# Side-chain choices in a nanobody against an ArsR-type protein

The starting design is a nanobody (VHH) modelled against an HTH arsR-type domain-containing protein from Pseudomonadota.

Starting design: EVQLVESGGGLVQPGGSLTLSCAASGFSISTYGLAWYRQAPGKKRELVAGIENNGATYYMDSVKGRFTISRDNAKNSVYLQMNSLRAEDTAVYYCAAERLGYGEPVAYWGQGTLVTVSS

Target: MDSNLVVRALGALAHESRLAIFRALVVAGPEGMPAGEIAQQLGLSPSGLSFHLKDLSHAGLVNSEQKGRFIFYSANFDAMNGLLGFLTENCCAGADCSVQGASQCQGAKS

Computed backbone of the complex, before any changes:
């Protein structure tokens, strides 16, 4: 993932409401959920939610799809995984923990 | 008879400050999200800032750091402090109240107050 895209994604998530929206969509999974359900679950106004969804979408973190008469929003899991991968790449596995030896990062798997 | 009445608009020089006020009557703002919108001539009405009933705020990028929205439920009022004003901030500013959760478009609109930023 390009570092400029990472900075945009982190900037979009750096807000209490946007972080809560994104986490709710991650929990909902690939099917996502309609805007009304997001607003109700989080106690947001319709305009506030639309504003935040636009910001998250512009940052590439959220997708929308029209399913019949409703628009469903979902987390962009490829973007999320790319962000997490960028933040954790070369952790432990890429480090020469020097003459002292072992990797310090417990999150490196494989 | 529900009303939102804006005040505090006027002519101001670039870099100046204004405080917009919006007083609600006929309903309590305490269970509503509140927002300020603006509309410049020939442009669509756009969201400027909002504040939820729990105090969470949000701002369009171009005003972030310059504008501050606040609410006073006891005075049934919402405010927009505008600092470091620029010519592009010239618009009619509208107060809006919205029910929380899924629902209808803005429940109540104010009449608007004109802000002109000119040297």
């Amino acid at each position: 993932m390009d570092s400029n895209l990472v900075v945009r994604a982190l900037g979009a998530l750096a807000h209490e409401s946007r972080l809560a929206i994104f986490r709710a969509l991650v929990v909902a999974g690939p099917e996502g959920m309609p805007a009304g359900e997001i607003a109700q679950q989080l106690g947001l106004s319709p305009s506030g939610l639309s504003f935040h969804l636009k910001d998250l979408s512009h940052a590439g973190l959220v997708n929308s799809e029209q399913k019949g008469r409703f628009i469903f929003y979902s987390a962009n899991f490829d973007a999320m995984n790319g962000l997490l991968g960028f933040l954790t790449e070369n952790c432990c596995a890429g480090a020469d923990c020097s003459v002292q030896g072992a990797s310090q990062c417990q999150g490196a798997k494989s | 008879e529900v009303q939102l009445v804006e005040s505090g608009g006027g002519l101001v020089q670039p870099g100046g400050s204004l405080t917009l006020s919006c007083a609600a009557s006929g309903f309590s703002i305490s269970t509503y999200g509140l927002a300020w919108y603006r509309q410049a001539p020939g442009k669509k009405r756009e969201l400027v800032a909002g504040i939820e009933n729990n105090g969470a705020t949000y701002y369009m990028d171009s005003v972030k750091g310059r504008f501050t929205i606040s609410r006073d439920n006891a005075k049934n009022s919402v405010y927009l402090q505008m600092n470091s004003l620029r010519a592009e901030d010239t618009a009619v500013y509208y107060c809006a109240a919205e029910r929380l959760g899924y629902g209808e478009p803005v429940a109540y609109w104010g009449q608007g107050t004109l802000v002109t930023v000119s040297s």

All structures and binding outcomes here come from computation, and none is measured. Numbering runs sequentially along each chain, without an antibody scheme, and residues are the binder's unless labelled as the target's.

The nanobody sits where a target loop, G43 to S45, enters a helix. In CDR2, E52 hydrogen-bonds to target S45, the T57 backbone bonds to target H15, and Y58 lies against target G48, F51 and H52. In CDR3, E98 hydrogen-bonds to target S47, while L100 and G101 meet the loop. From the framework, Y37 also bonds to target S47, and L47 and M60 rest on target F51.

Each mutant is built on the baseline, the best design so far, and compared with it.

## 1. E98L

E98L underperforms the starting design in silico by a wide margin. The glutamate hydrogen-bonds to both the backbone and side chain of target S47. Leucine's side chain can do neither, which may explain why no reliable pose emerges.

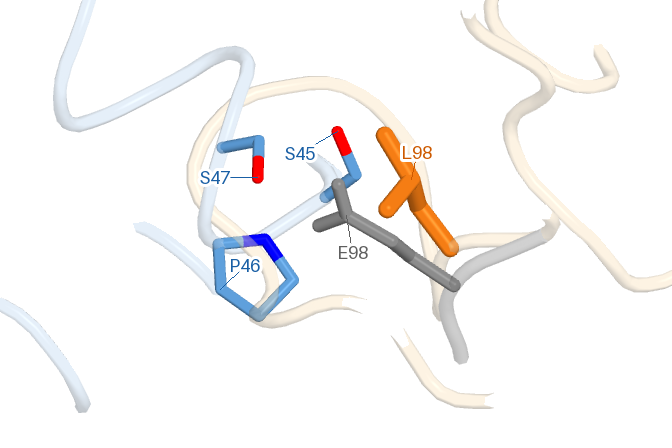
E98L is overlaid on the earlier pose near target S45, P46 and S47, with the old side chain gray, the new orange and target residues blue. Throughout, dashed lines are the polar contacts of just the one model drawn; only those that persist from model to model count as bonds in the text.

## 2. G33I/R99K

The pair G33I/R99K heavily underperforms in silico and cannot be placed with confidence. G33 in CDR1 only grazes target S45, and R99 in CDR3 grazes target S45 and P46. Isoleucine may crowd a space suited to glycine, but either substitution could be responsible.

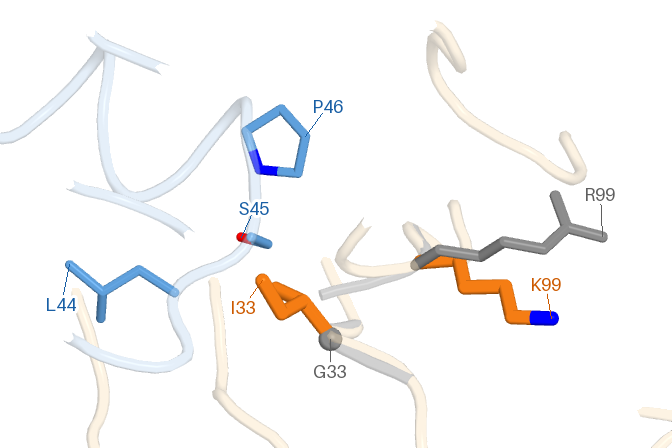
G33I/R99K is laid onto the earlier pose beside target L44, S45 and P46.

## 3. N53T/L100Y

N53T/L100Y outperforms the baseline in silico, and both substitutions carry forward. Position 53 in CDR2 has no persistent target contact either way. Y100 keeps leucine's packing against target L44 and S45 and adds target G43, so the larger ring may cover the loop better, though its contribution is not isolated. Nearby, Y102 gains target A35, while E98 stops packing against target S45 and G101 loses its backbone bond to target L44.

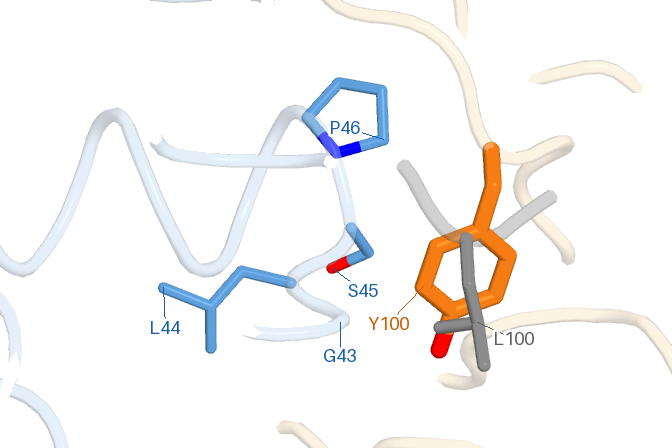
L100Y is shown with target G43, L44, S45 and P46.

## 4. A56I

With A56I, the design outperforms in silico and becomes the baseline. Alanine at this CDR2 position only brushes target S17, whereas isoleucine rests against target E16. The added hydrocarbon plausibly buries more surface.

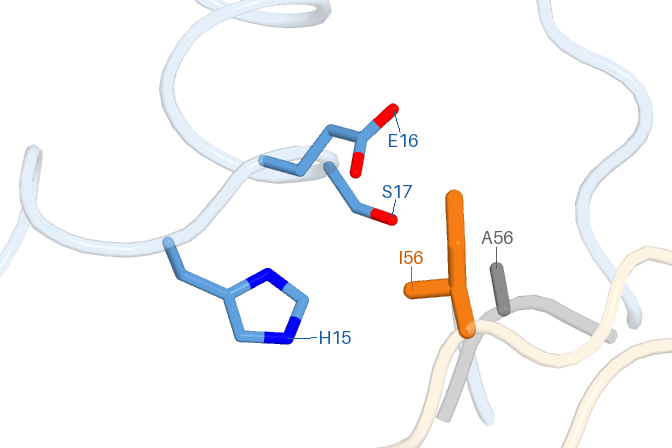
A56I appears beside target H15, E16 and S17.

## 5. I56L

I56L underperforms in silico, so isoleucine stays. Both isomers lie against target E16, and the contacts do not explain the difference.

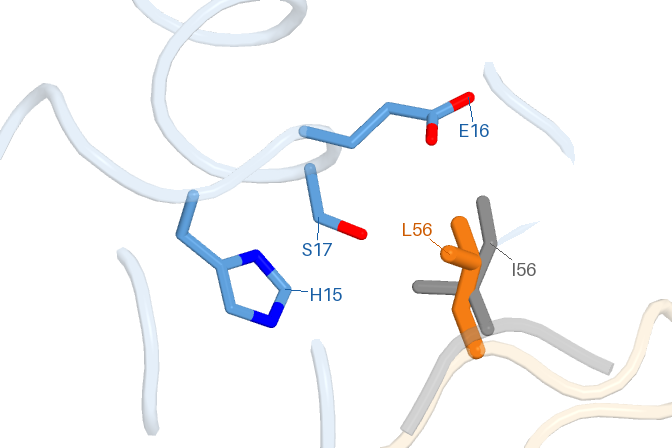
I56L is drawn with target H15, E16 and S17.

## 6. Y58S/Y59W

In silico, Y58S/Y59W greatly underperforms, yielding no dependable pose. Y58 lays its ring against target G48, F51 and H52 and hydrogen-bonds to the backbone of that glycine, while Y59 hardly meets target F51. Serine's inability to fill the ring's space is a likely cause, although the bulky tryptophan could contribute.

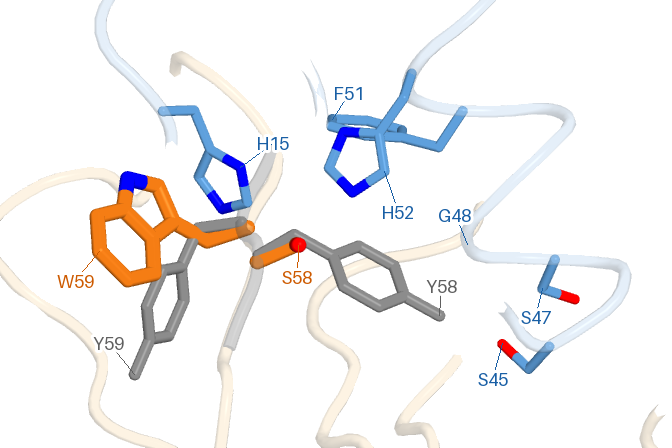
Y58S/Y59W is overlaid on the earlier pose near target H15, G48, F51 and H52.

## 7. T57Q

T57Q matches the baseline in silico and is not retained. Either residue bonds to target H15 through its own backbone, which probably makes the side chain less important.

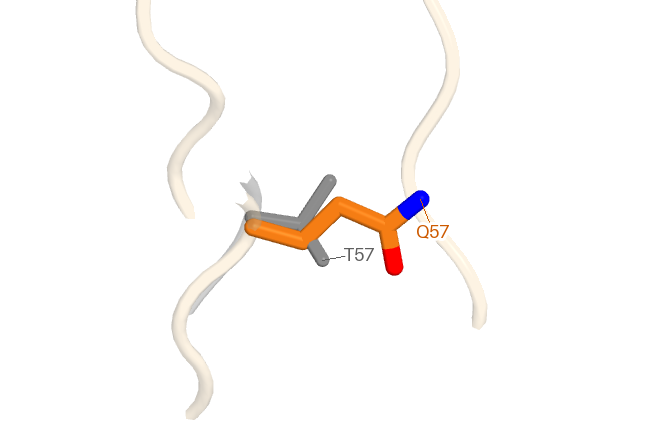
T57Q is shown with no target residue close enough to draw.

## 8. I56K

The I56K mutant sharply underperforms in silico. Lysine trades packing against target E16 for a hydrogen bond to target H15, and the pose moves. Y102 and P105 gain contacts, but Y37, T57 and Y58 lose their bonds to target S47, H15 and G48, respectively. Those losses appear to outweigh the gains.

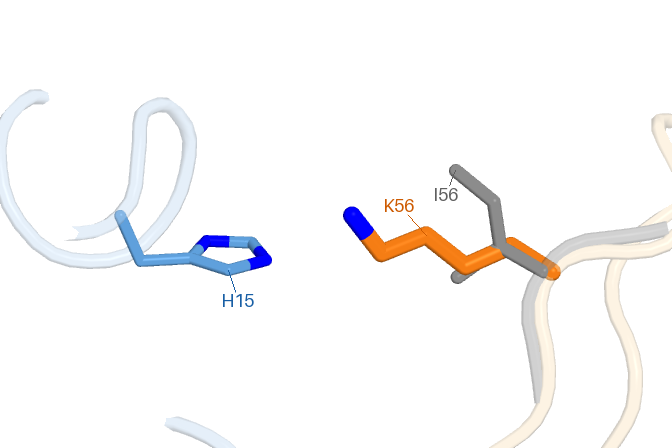
I56K appears near target H15, with the old binder laid onto the new pose.

## 9. E52H

E52H underperforms severely in silico, and its placement is uncertain. Glutamate hydrogen-bonds to the backbone and hydroxyl of target S45, an arrangement that histidine's mostly neutral ring probably cannot reproduce.

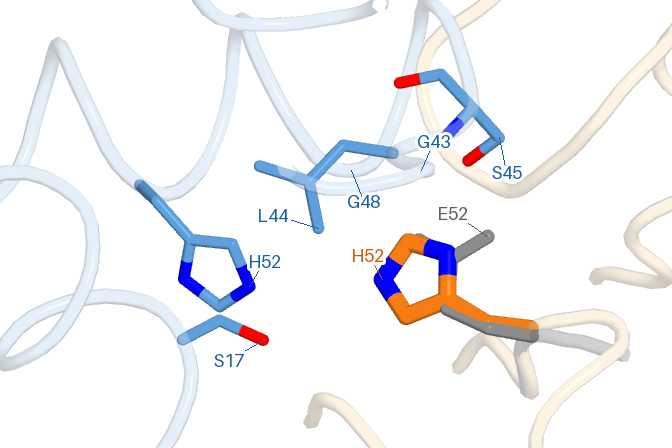
E52H is set on the earlier pose near target L44, S45 and G48.

## 10. G101L/Y102R

Together, G101L/Y102R outperform the baseline in silico and are kept. G101 skims target P46 and Y102 lies against target A35, G36 and L49, yet neither replacement holds a lasting contact. Instead, Y100 moves from target G43 and L44 to target A39 and P46, and P105 also meets that proline. D61 no longer sits near the like-charged target D55. The benefit may therefore be indirect, through CDR3 rearrangement and reduced repulsion, and cannot be assigned to either substitution.

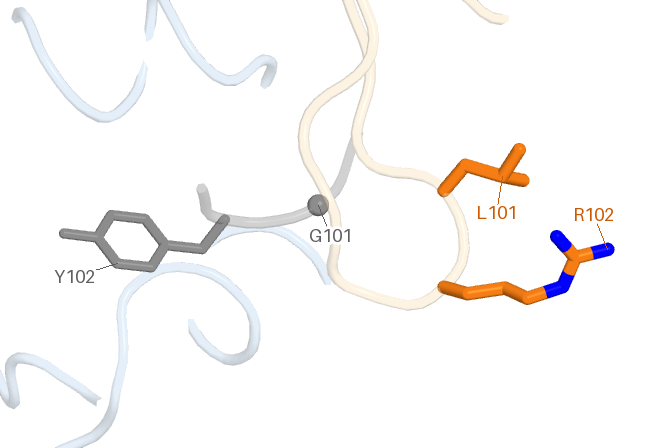
G101L/Y102R is shown with the old binder on the new pose and no target residue near enough to draw.

## 11. E52D/Y59M

E52D/Y59M underperforms in silico and is set aside. Aspartate preserves the hydrogen bonds to target S45 but loses glutamate's packing against target L44 and S45. Position 59 stays marginal to target F51, and Y58 gains contact with target S47. The shorter acid may fit less snugly, though methionine's effect is not separated.

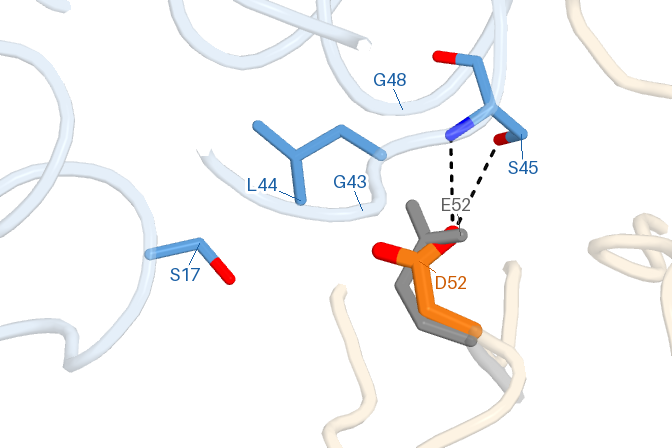
E52D is drawn near target G43, L44 and S45.

## 12. E98D

In silico, E98D outperforms the baseline and replaces it. Aspartate retains the packing against target P46 and S47 and the hydrogen bonds to that serine, while M60 regains contact with target F51. A shorter acid may let the nanobody settle closer, but the contacts at position 98 alone do not explain the gain.

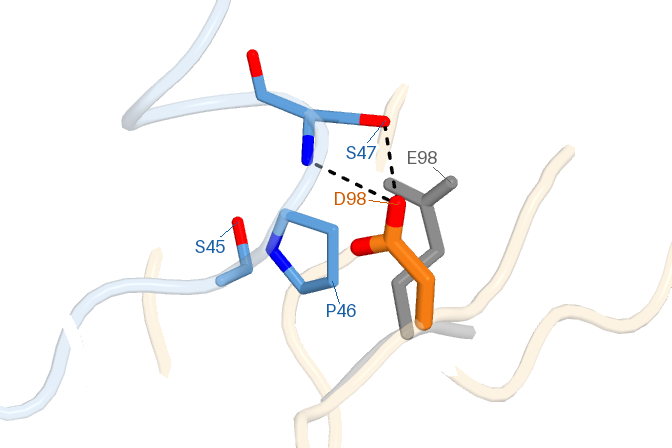
E98D appears with target S45, P46 and S47.

## 13. E52R/D98R

By a large margin, E52R/D98R underperforms in silico, leaving no trustworthy pose. Both acids accept hydrogen bonds, from target S45 and S47 respectively. Arginine is a long, positive donor and probably suits these sites poorly, although the pair does not reveal each substitution's cost.

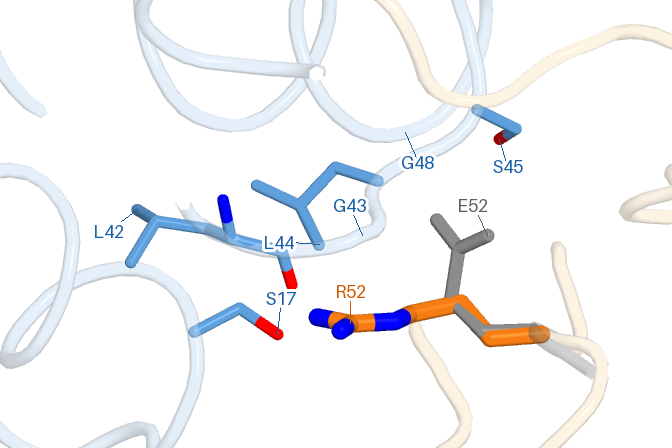
E52R is overlaid on the earlier pose near target G43, L44 and S45.

## 14. D98N

D98N strongly underperforms in silico, with no well-defined pose. Asparagine preserves aspartate's size but removes its charge. Target S47 lies in a helix's first turn, where exposed backbone NH groups tend to favor anions, so the carboxylate itself seems important.

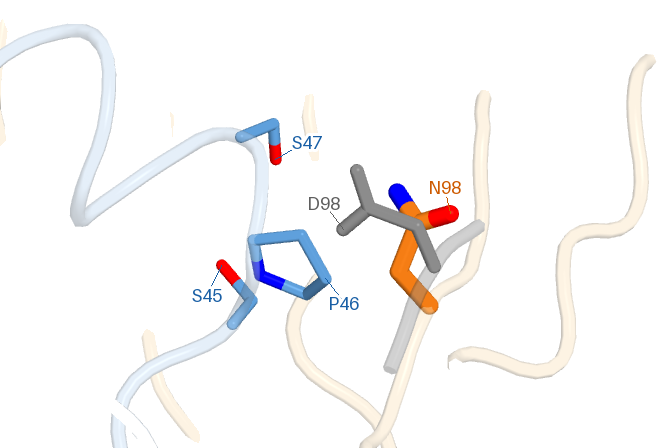
D98N is shown beside target S45, P46 and S47.

## 15. Y59F

Y59F performs about level with the baseline in silico, and tyrosine remains. Both rings only brush target F51, suggesting that the hydroxyl adds little.

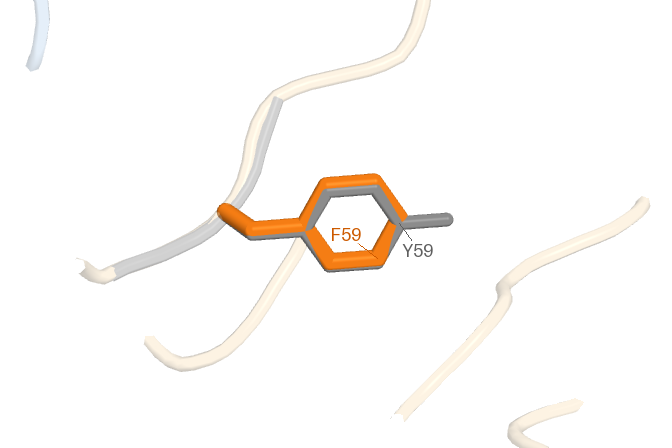
Y59F is pictured without target residues, as none is close enough.

## 16. E52Q

The substitution E52Q drastically underperforms in silico and gives no reliable placement. Glutamine has glutamate's reach and can hydrogen-bond, but it is neutral. Since only the acids tried here maintain a pose, negative charge probably supports the bonds to target S45.

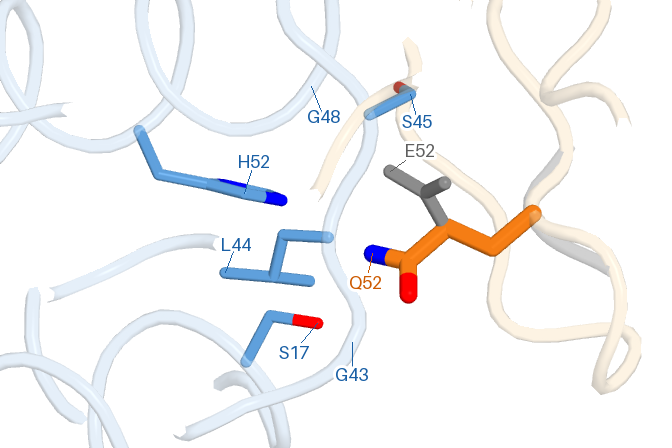
E52Q is laid onto the earlier pose near target L44, S45 and G48.

## 17. Y100L

Y100L roughly ties the baseline in silico and is not adopted. Tyrosine covers target G36, A39, S45 and P46, whereas leucine covers target A39, Q40 and P46, and P105 loses its contact with that proline. Either side chain seems adequate in this version of CDR3, a caution against crediting tyrosine alone for mutant 3.

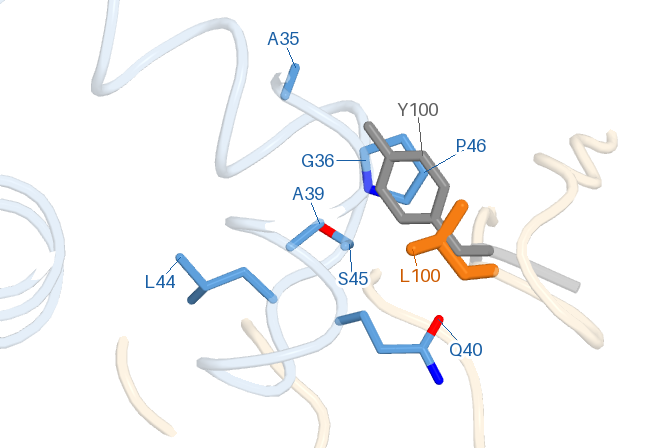
Y100L is drawn with target G36, A39, Q40, S45 and P46.

## The final design and what the target wants

The best design overall is mutant 12, which carries N53T/A56I/E98D/L100Y/G101L/Y102R and far outperforms the start in silico, with a confidently predicted interface.

Final design: EVQLVESGGGLVQPGGSLTLSCAASGFSISTYGLAWYRQAPGKKRELVAGIETNGITYYMDSVKGRFTISRDNAKNSVYLQMNSLRAEDTAVYYCAADRYLRGEPVAYWGQGTLVTVSS

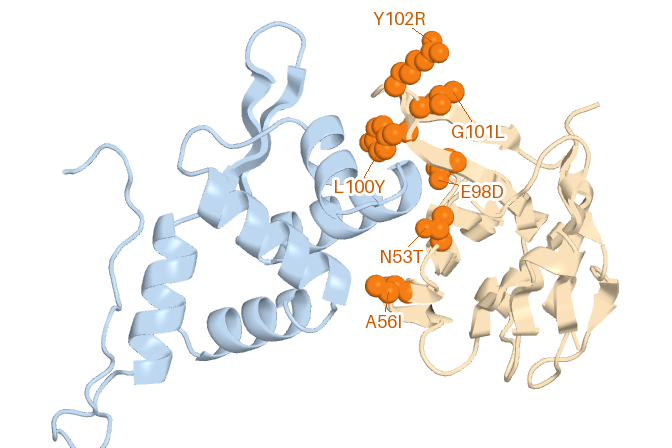
The whole final complex shows the target in pale blue, the binder in pale orange and side chains that differ from the start as orange spheres.

The predictions favor acids facing the target's serines: glutamate at position 52 for target S45, and aspartate ahead of glutamate at 98 for target S47, supported by Y37. Around them they favor close packing, with Y58 along the helix, L47 and M60 on target F51, isoleucine at 56 against target E16, and tyrosine or leucine at 100 over target A39 and P46. Position 57 works through its backbone and tolerates glutamine, while 59 tolerates phenylalanine.

The predictions argue against neutralizing or reversing the acids and against leucine or especially lysine at 56. Shrinking Y58 or enlarging G33 also looks risky, although that evidence comes only from paired substitutions.